A nanobody against a nucleotidyl transferase domain

A phenylalanine on one of the target's helices presents its ring at the centre of this binding site, with a proline-containing loop and a strand close by. The target is a polymerase nucleotidyl transferase domain-containing protein from unclassified Deltaproteobacteria, and the sequence may be just one domain of it. Every structure and every verdict on binding here comes from computation, not experiment.

Target sequence: MAPTKIRKIVEKFKVGLRKAGFPPVRVYLFGSHARNEARRDSDIDICLVSREFKRHKERYRSEAVYIAFRTDPSIQLVLADPEEFKSNRLSPLFSRIRKEAIAA

Starting nanobody: QVQLQESGGGLVQAGGSLRLSCAASGSISNVYVMGWYRQAPGKEREFVAGIYDRPITSYADSVKGRFTISRDNDTVYLQMNSLKPEDTAVYYCAAMRLEEENPYLTYSYWGQGTQVTVSS

In silico complex, binder last:
């Protein structure tokens, strides 16, 4: 369960994505905050999943980074399309995310 | 790693101007956005201004029309005009970059901060 401060940051980030006209995305918290192991200076690891990241990746990556920066620069982003998110062939990163992520 | 060094803070009377600088060094390829946050005593850190690729800029409502962010190579500037006592804060340079070997990841970096004090 994420602390109240982290939940507020994630909600602010989600609001920012909607205001910018982002397509529907699934938002997952992972890393130390998802494992309940976070320290005061821990990064806020967020994975965004959308079909649109396959065709328009650079545009959405730039916009997501900008929104994260305006919300809280401690946010670290992972962007994936659904095939990447489910695939075991890319890297151990997505396997770890799938195991520990909390839907936000 | 990215290192950020702020300069240009100081004491100024209300209505005055200051120009902050933030020099970026290190592994600065793929730095996507740079900008400024500020924190006044007893308050939460708040966004001030950001600049990213294609010189797109954004500002907090409280500073629009008074502050201008710009970039020259690896240095980002914040021109602060018509300063008010409520602008008094420590100003932090911040940056986000993409991981080169895994472009799905981003990382953030912070400077040490520079004090801006606006007297009545």

Residues are numbered sequentially along each chain, not by an antibody scheme. In the starting model, the binder's Val33, Phe47, Ala94 and Met96 surround that ring, the target's Phe69, while the CDR3 loop pairs backbone to backbone with the target strand at Leu77 and Val78. Each candidate carries one or more swaps in the binder and is compared with the best design so far, initially the starting nanobody.

1. G35W puts tryptophan in CDR1, where the binder's Gly35 only grazes target Phe69. Predicted affinity is much lower, and no reliable bound structure emerges. A plausible reading is that glycine, lacking a side chain, leaves space for the target's ring that the bulky indole takes away.

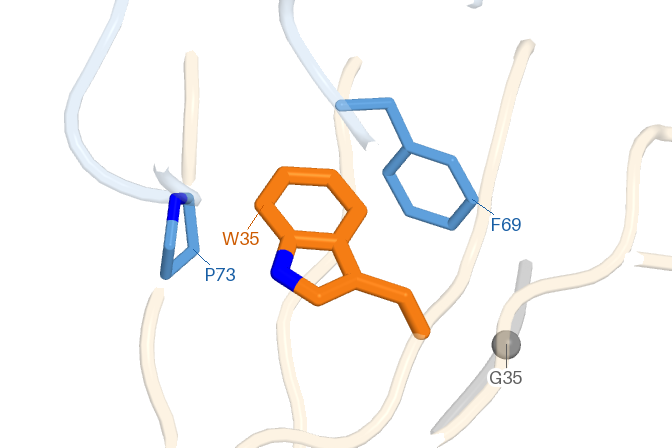
G35W beside target Phe69 and Pro73, with the old side chain gray, the new one orange and target residues blue. Only one of the repeated predictions is pictured each time, with dashes for its possible hydrogen bonds; some don't hold up in repeat predictions, and the text doesn't count them.

2. L105R replaces a CDR3 leucine that rests on target Val78 and Leu93. Computed binding hardly moves, so leucine stays. The arginine keeps the Val78 contact, loses Leu93 and forms a salt bridge with target Asp45. The new charge pair may simply offset the lost hydrophobic packing.

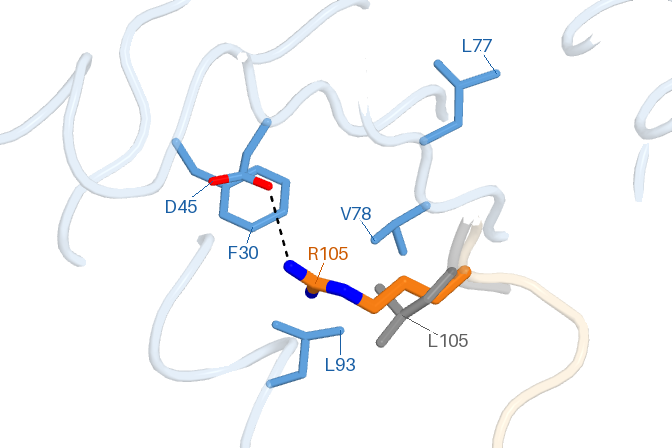
L105R with target Asp45, Val78 and Leu93.

3. This candidate combines Y52F, A94R and Y104F. The binder's Tyr52, in CDR2, lies against target Tyr66. In CDR3, Ala94 touches target Phe69 and Pro73, and Tyr104 packs against and hydrogen-bonds to target Lys57 and Glu84. The set is expected to hurt. Arg94 gains hydrogen bonds to the target backbone and Phe52 adds contact with target Ser62, but Phe104 loses the tyrosine's side-chain contacts and shifts its backbone pairing from target Val78 to Leu79. No single swap can be assigned the loss.

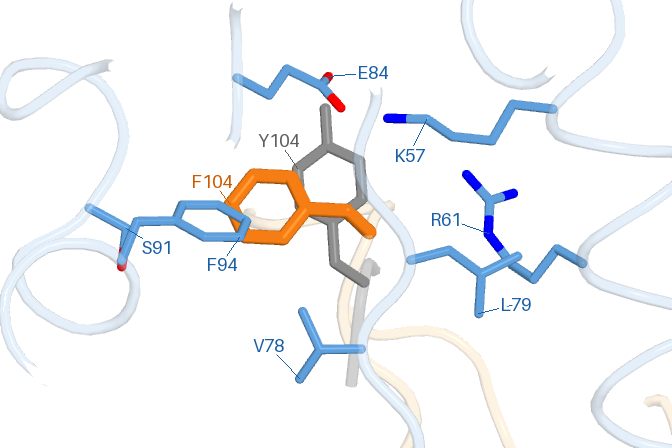
Y104F with target Lys57, Val78, Leu79 and Glu84.

4. Y52F now comes alone, removing the hydroxyl from the binder ring that meets target Tyr66. Predicted affinity is about the same, and the swap is not kept. Phenylalanine makes the same contact, so the ring seems to suffice. This points to the other swaps, or their combination, as the source of the loss in candidate 3.

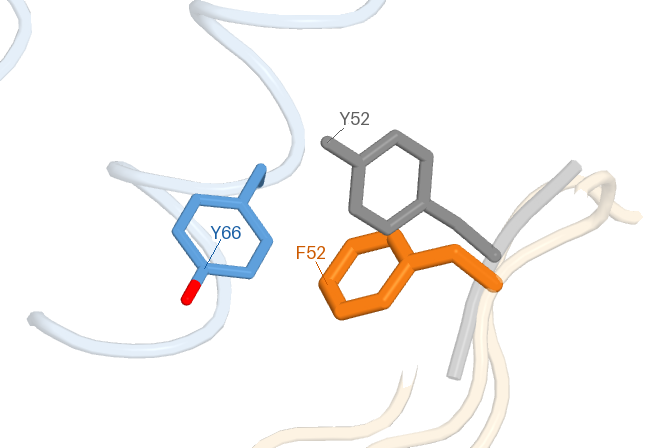
Y52F against target Tyr66.

5. A94F enlarges the small CDR3 side chain that touches target Phe69 and Pro73. It is predicted to destabilize the complex severely, and the binder's placement becomes uncertain. Since arginine could be modelled here, the difficulty may be less size alone than a broad, rigid ring that cannot bend around the target.

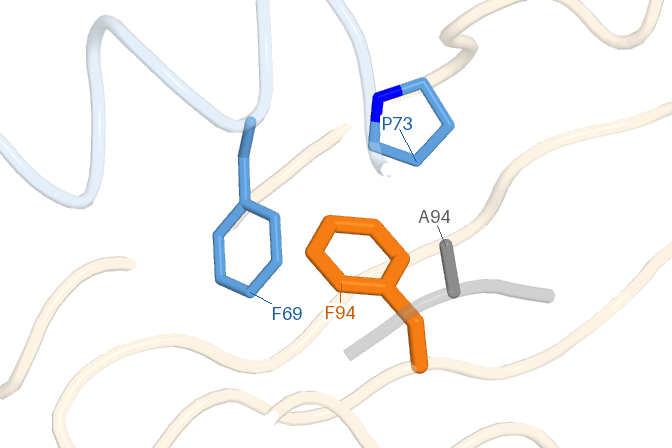
A94F near target Phe69 and Pro73.

6. M96F exchanges the CDR3 methionine lying across target Val65, Ala68 and Phe69 for an aromatic residue. Computed binding goes down, with no dependable model of the complex. Both side chains are hydrophobic, but flexible methionine probably follows the helix surface more closely than a flat ring does.

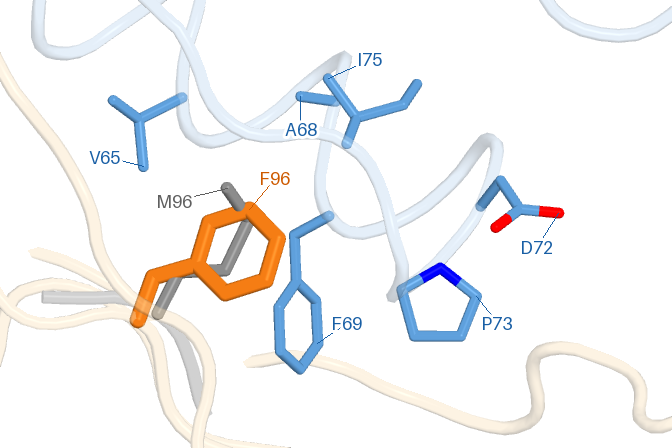
M96F with target Val65, Ala68 and Phe69.

7. G35N, Y52P and T106P arrive together. The binder's Gly35 sits at the edge of target Phe69 and Tyr52 against target Tyr66, while Thr106, in CDR3, hydrogen-bonds to the backbone of target Leu77 through both its main chain and its side chain. Predicted affinity falls sharply, and the model cannot place the binder with confidence. Proline has no backbone NH to donate and could disrupt the strand pairing, though crowding at 35 or losing the ring at 52 could matter as much.

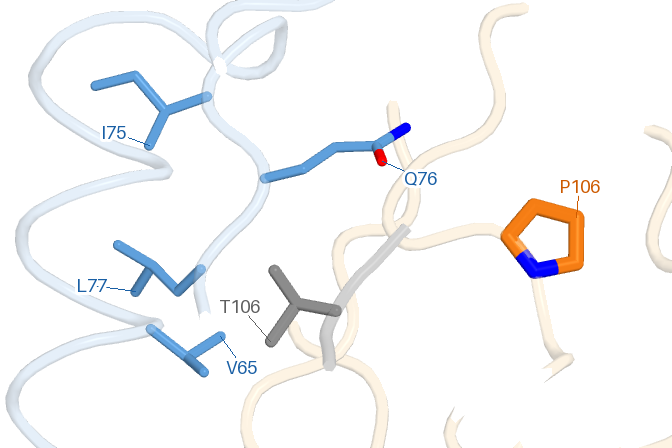
T106P laid onto the earlier design's pose, with target Val65, Gln76 and Leu77.

8. S108R lengthens a CDR3 serine that touches target Pro73 and hydrogen-bonds to its backbone. Computed binding goes up by a large margin, and this becomes the best design so far. The arginine packs against target Phe69 and Pro73 and hydrogen-bonds to the backbone of Ala68, Asp72, Pro73 and Ile75. Carbonyl oxygens where a helix ends and turns often lack partners, and a long side chain tipped with several donors is well suited to reach them, which likely explains the gain. Elsewhere, binder Glu44 forms a salt bridge with target Lys5.

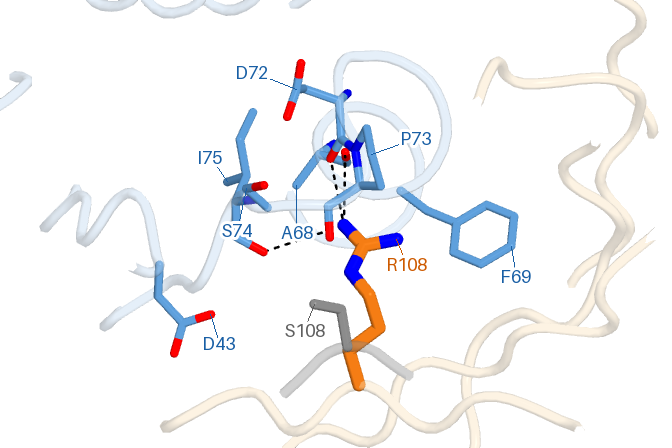
S108R with target Ala68, Phe69, Asp72, Pro73 and Ile75.

9. Y104N shrinks the CDR3 tyrosine, which in the current model lies against target Arg61 and Leu79, hydrogen-bonding to the former and pairing backbones with the latter. The swap is expected to hurt badly, and it yields no trustworthy bound structure. Asparagine can still form hydrogen bonds, so the missing aromatic surface is the likelier cause.

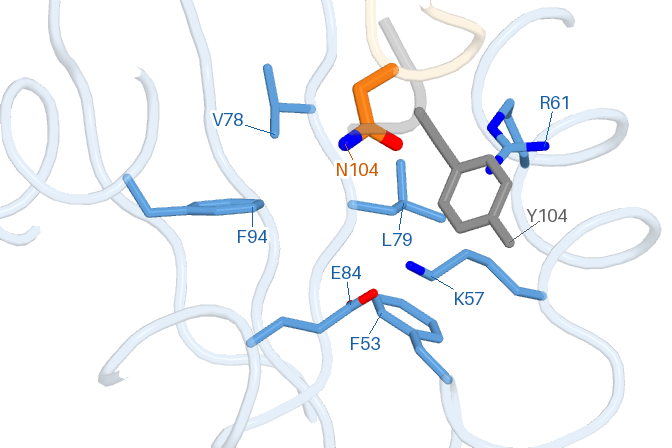
Y104N with target Arg61, Leu79 and Glu84.

10. A95M extends a CDR3 alanine that has only marginal contact with target Phe69. There is no real change in predicted affinity, and alanine is retained. Methionine engages the ring no more than alanine does, perhaps because this side chain points away from the interface.

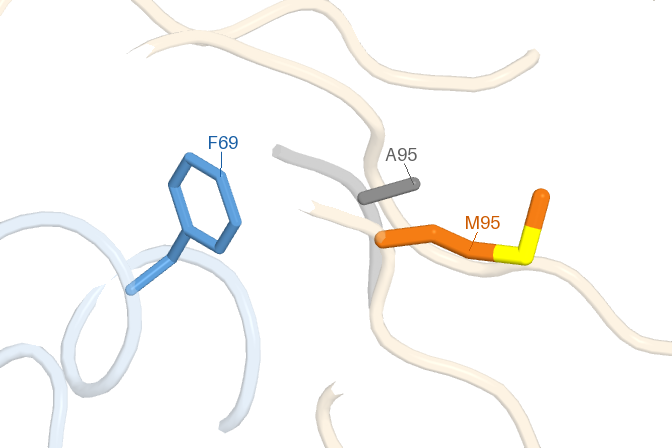
A95M near target Phe69.

11. T106V trades a hydroxyl for a methyl group in the CDR3 threonine that packs on target Leu77 and hydrogen-bonds to its backbone. The swap is predicted to stabilize the complex and joins Arg108 in the best design so far. Valine gives up the side-chain hydrogen bond, keeps the backbone pairing and now touches target Arg61 and Val65 as well as Leu77. This spot between helix and strand appears to favor a nonpolar group, and valine's branched shape also suits an extended backbone.

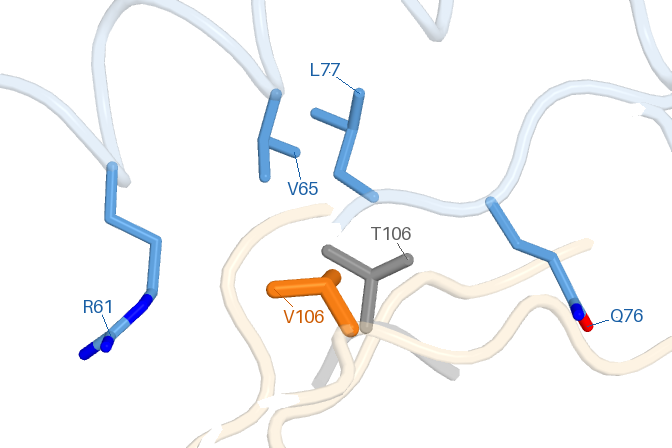
T106V among target Arg61, Val65 and Leu77.

12. Y52P, A94V and M96Y alter binder residues that all currently touch target Phe69, with Tyr52 also meeting target Tyr66 and Met96 meeting target Val65. Computed binding drops steeply. Pro52 loses the Phe69 contact, Val94 keeps it, and Tyr96 holds its packing while adding a hydrogen bond to the backbone of target Ile75. These modest changes do not explain so large a loss. Crowding around Phe69 and a proline-distorted CDR2 are both possible.

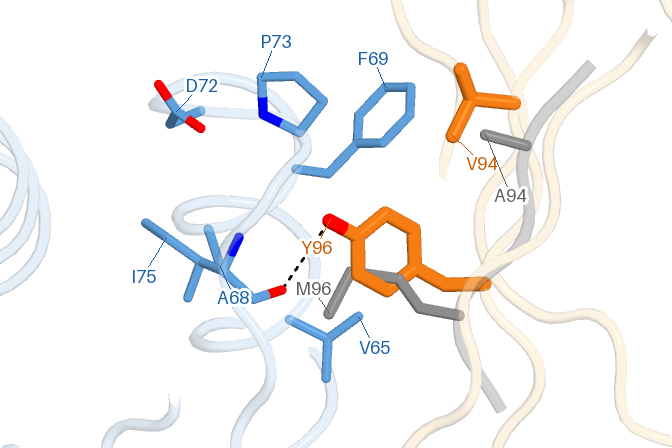
M96Y and A94V with target Val65, Phe69 and Ile75.

13. The swaps here are Y32W, S58D and R108Y. The binder's Tyr32, in CDR1, spreads over target Glu58, Arg61, Ser62 and Val65. Ser58, in CDR2, touches target Arg70, and Arg108 hydrogen-bonds to the target backbone at Asp72 and Pro73. Predicted affinity is far lower. Trp32 all but leaves the helix, and Tyr108 bonds to the backbone of target Ile75 in place of those loop residues. Asp58 gains a salt bridge with target Arg70 and a hydrogen bond to Tyr66, which seem unable to compensate, although the individual effects cannot be separated.

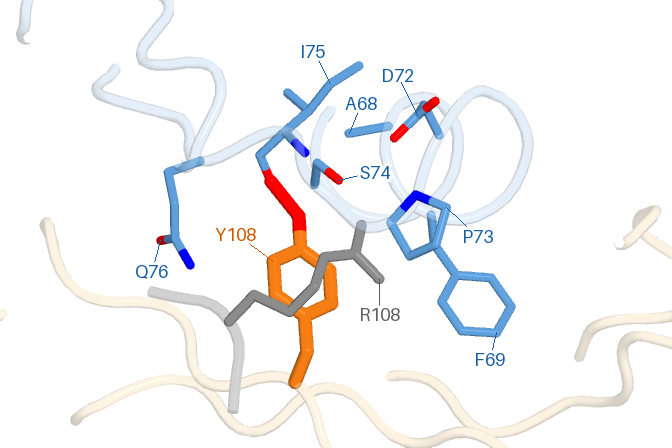
R108Y with target Asp72, Pro73, Ile75 and Gln76.

14. L98I moves the branch point of a CDR3 leucine that leans on target Arg61. Small as it is, the change is predicted to destabilize the complex strongly. Isoleucine still touches Arg61, but other packing slips: binder Tyr32 loses target Arg61, binder Val33 loses target Val65, and binder Tyr52 loses target Phe69. Branching next to the backbone may reshape the loop and nudge its neighbors away from the helix.

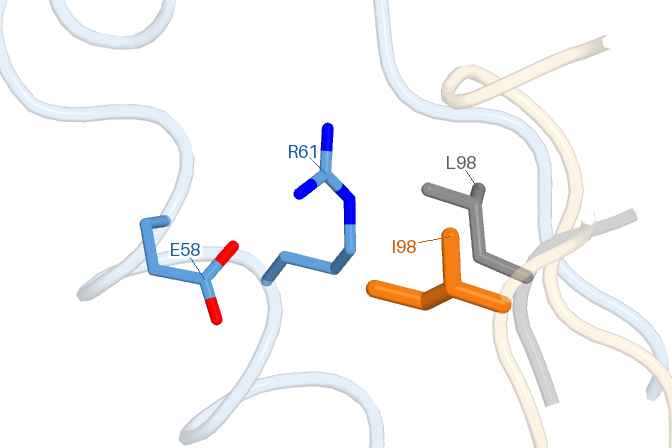
L98I with target Glu58 and Arg61.

15. Y104N returns on the design that now carries Val106, where the binder's tyrosine rests among target Glu84, Leu90, Ser91 and Phe94. Computed binding goes down. This time a complex can be modelled, with asparagine hydrogen-bonding to target Glu84 and the Leu79 backbone and still touching Phe94. It no longer covers Leu90 or Ser91, again suggesting that polar bonds are a poor substitute for the ring's packing.

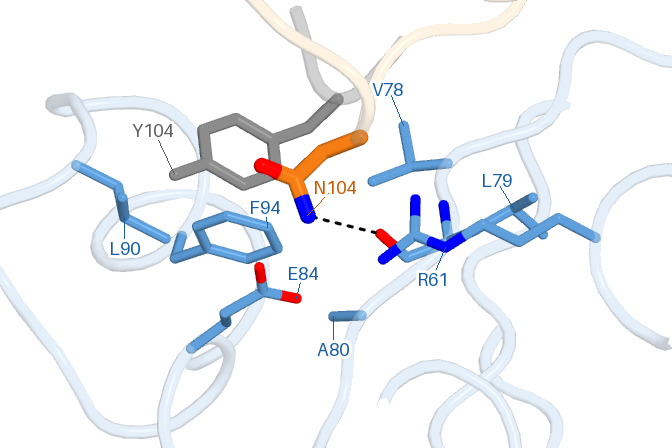
Y104N with target Leu79, Glu84, Leu90 and Phe94.

16. M34T, S58A and Y107R span the three CDRs. The binder's Met34 only brushes target Phe69, Ser58 touches target Arg70, and Tyr107 lies on target Gln76. Together they are expected to help, and all three enter the best design so far. Ala58 packs on target Tyr66 as well as Arg70, while Thr34 and Arg107 make much the same contacts as before. Binder Arg108 also regains its hydrogen bond to the backbone of target Ala68. A snugger fit at 58 may contribute, but no swap is tested alone.

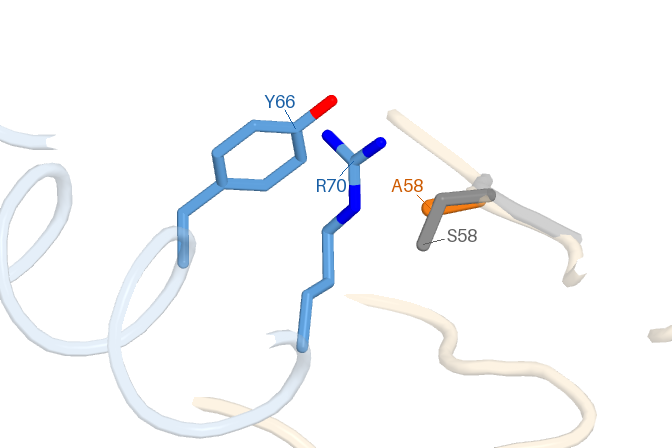
S58A with target Tyr66 and Arg70.

17. A58V adds bulk to the CDR2 alanine nestled against target Tyr66 and Arg70. Predicted affinity is essentially level, so alanine remains. Valine loses the Tyr66 contact and scarcely reaches Arg70, which suggests that packing at this position makes only a limited contribution.

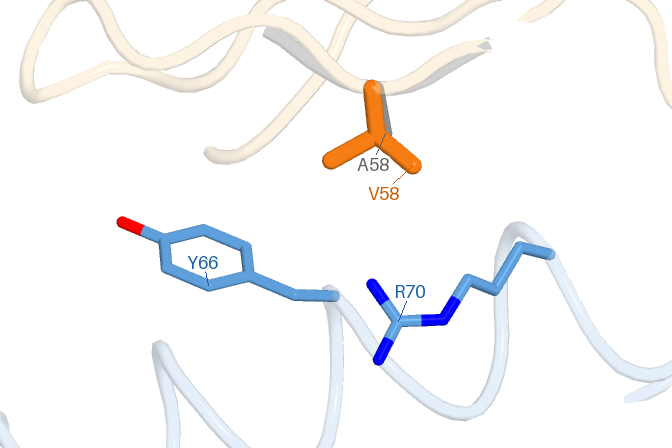
A58V with target Tyr66 and Arg70.

The best design overall is candidate 16, carrying M34T, S58A, T106V, Y107R and S108R. Its predicted affinity is much higher than that of the starting nanobody, and its interface is modelled with confidence.

Final sequence: QVQLQESGGGLVQAGGSLRLSCAASGSISNVYVTGWYRQAPGKEREFVAGIYDRPITAYADSVKGRFTISRDNDTVYLQMNSLKPEDTAVYYCAAMRLEEENPYLVRRYWGQGTQVTVSS

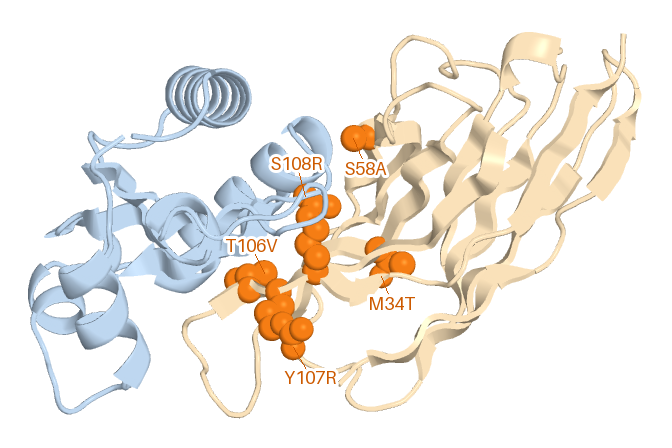
The whole final complex, with the target pale blue, the binder pale orange and side chains that differ from the start shown as orange spheres.

The predictions favor a binder that fits closely around target Phe69 and runs its CDR3 along the adjacent strand. The clearest gains come from arginine at binder position 108, donating hydrogen bonds to the target backbone between Ala68 and Ile75, and from valine at 106, packing between target Val65 and Leu77 with the backbone pairing intact. Around Phe69 and its helix, the models prefer the binder's glycine at 35, alanine at 94, flexible methionine at 96 and leucine at 98. Binder position 104 is better served by tyrosine, spread over target Leu90 and Phe94, than by a small polar residue. Binder positions 52, 58, 95 and 105 each tolerate an alternative, while Thr34, Ala58 and Arg107 are supported only as a group.

The predictions argue against aromatic bulk at binder positions 35, 94 and 96, and against isoleucine at 98. Proline at 52 or 106 is suspect, though it appears only alongside other swaps. An added salt bridge or hydrogen bond offers no assurance of better computed binding when packing is given up to make it.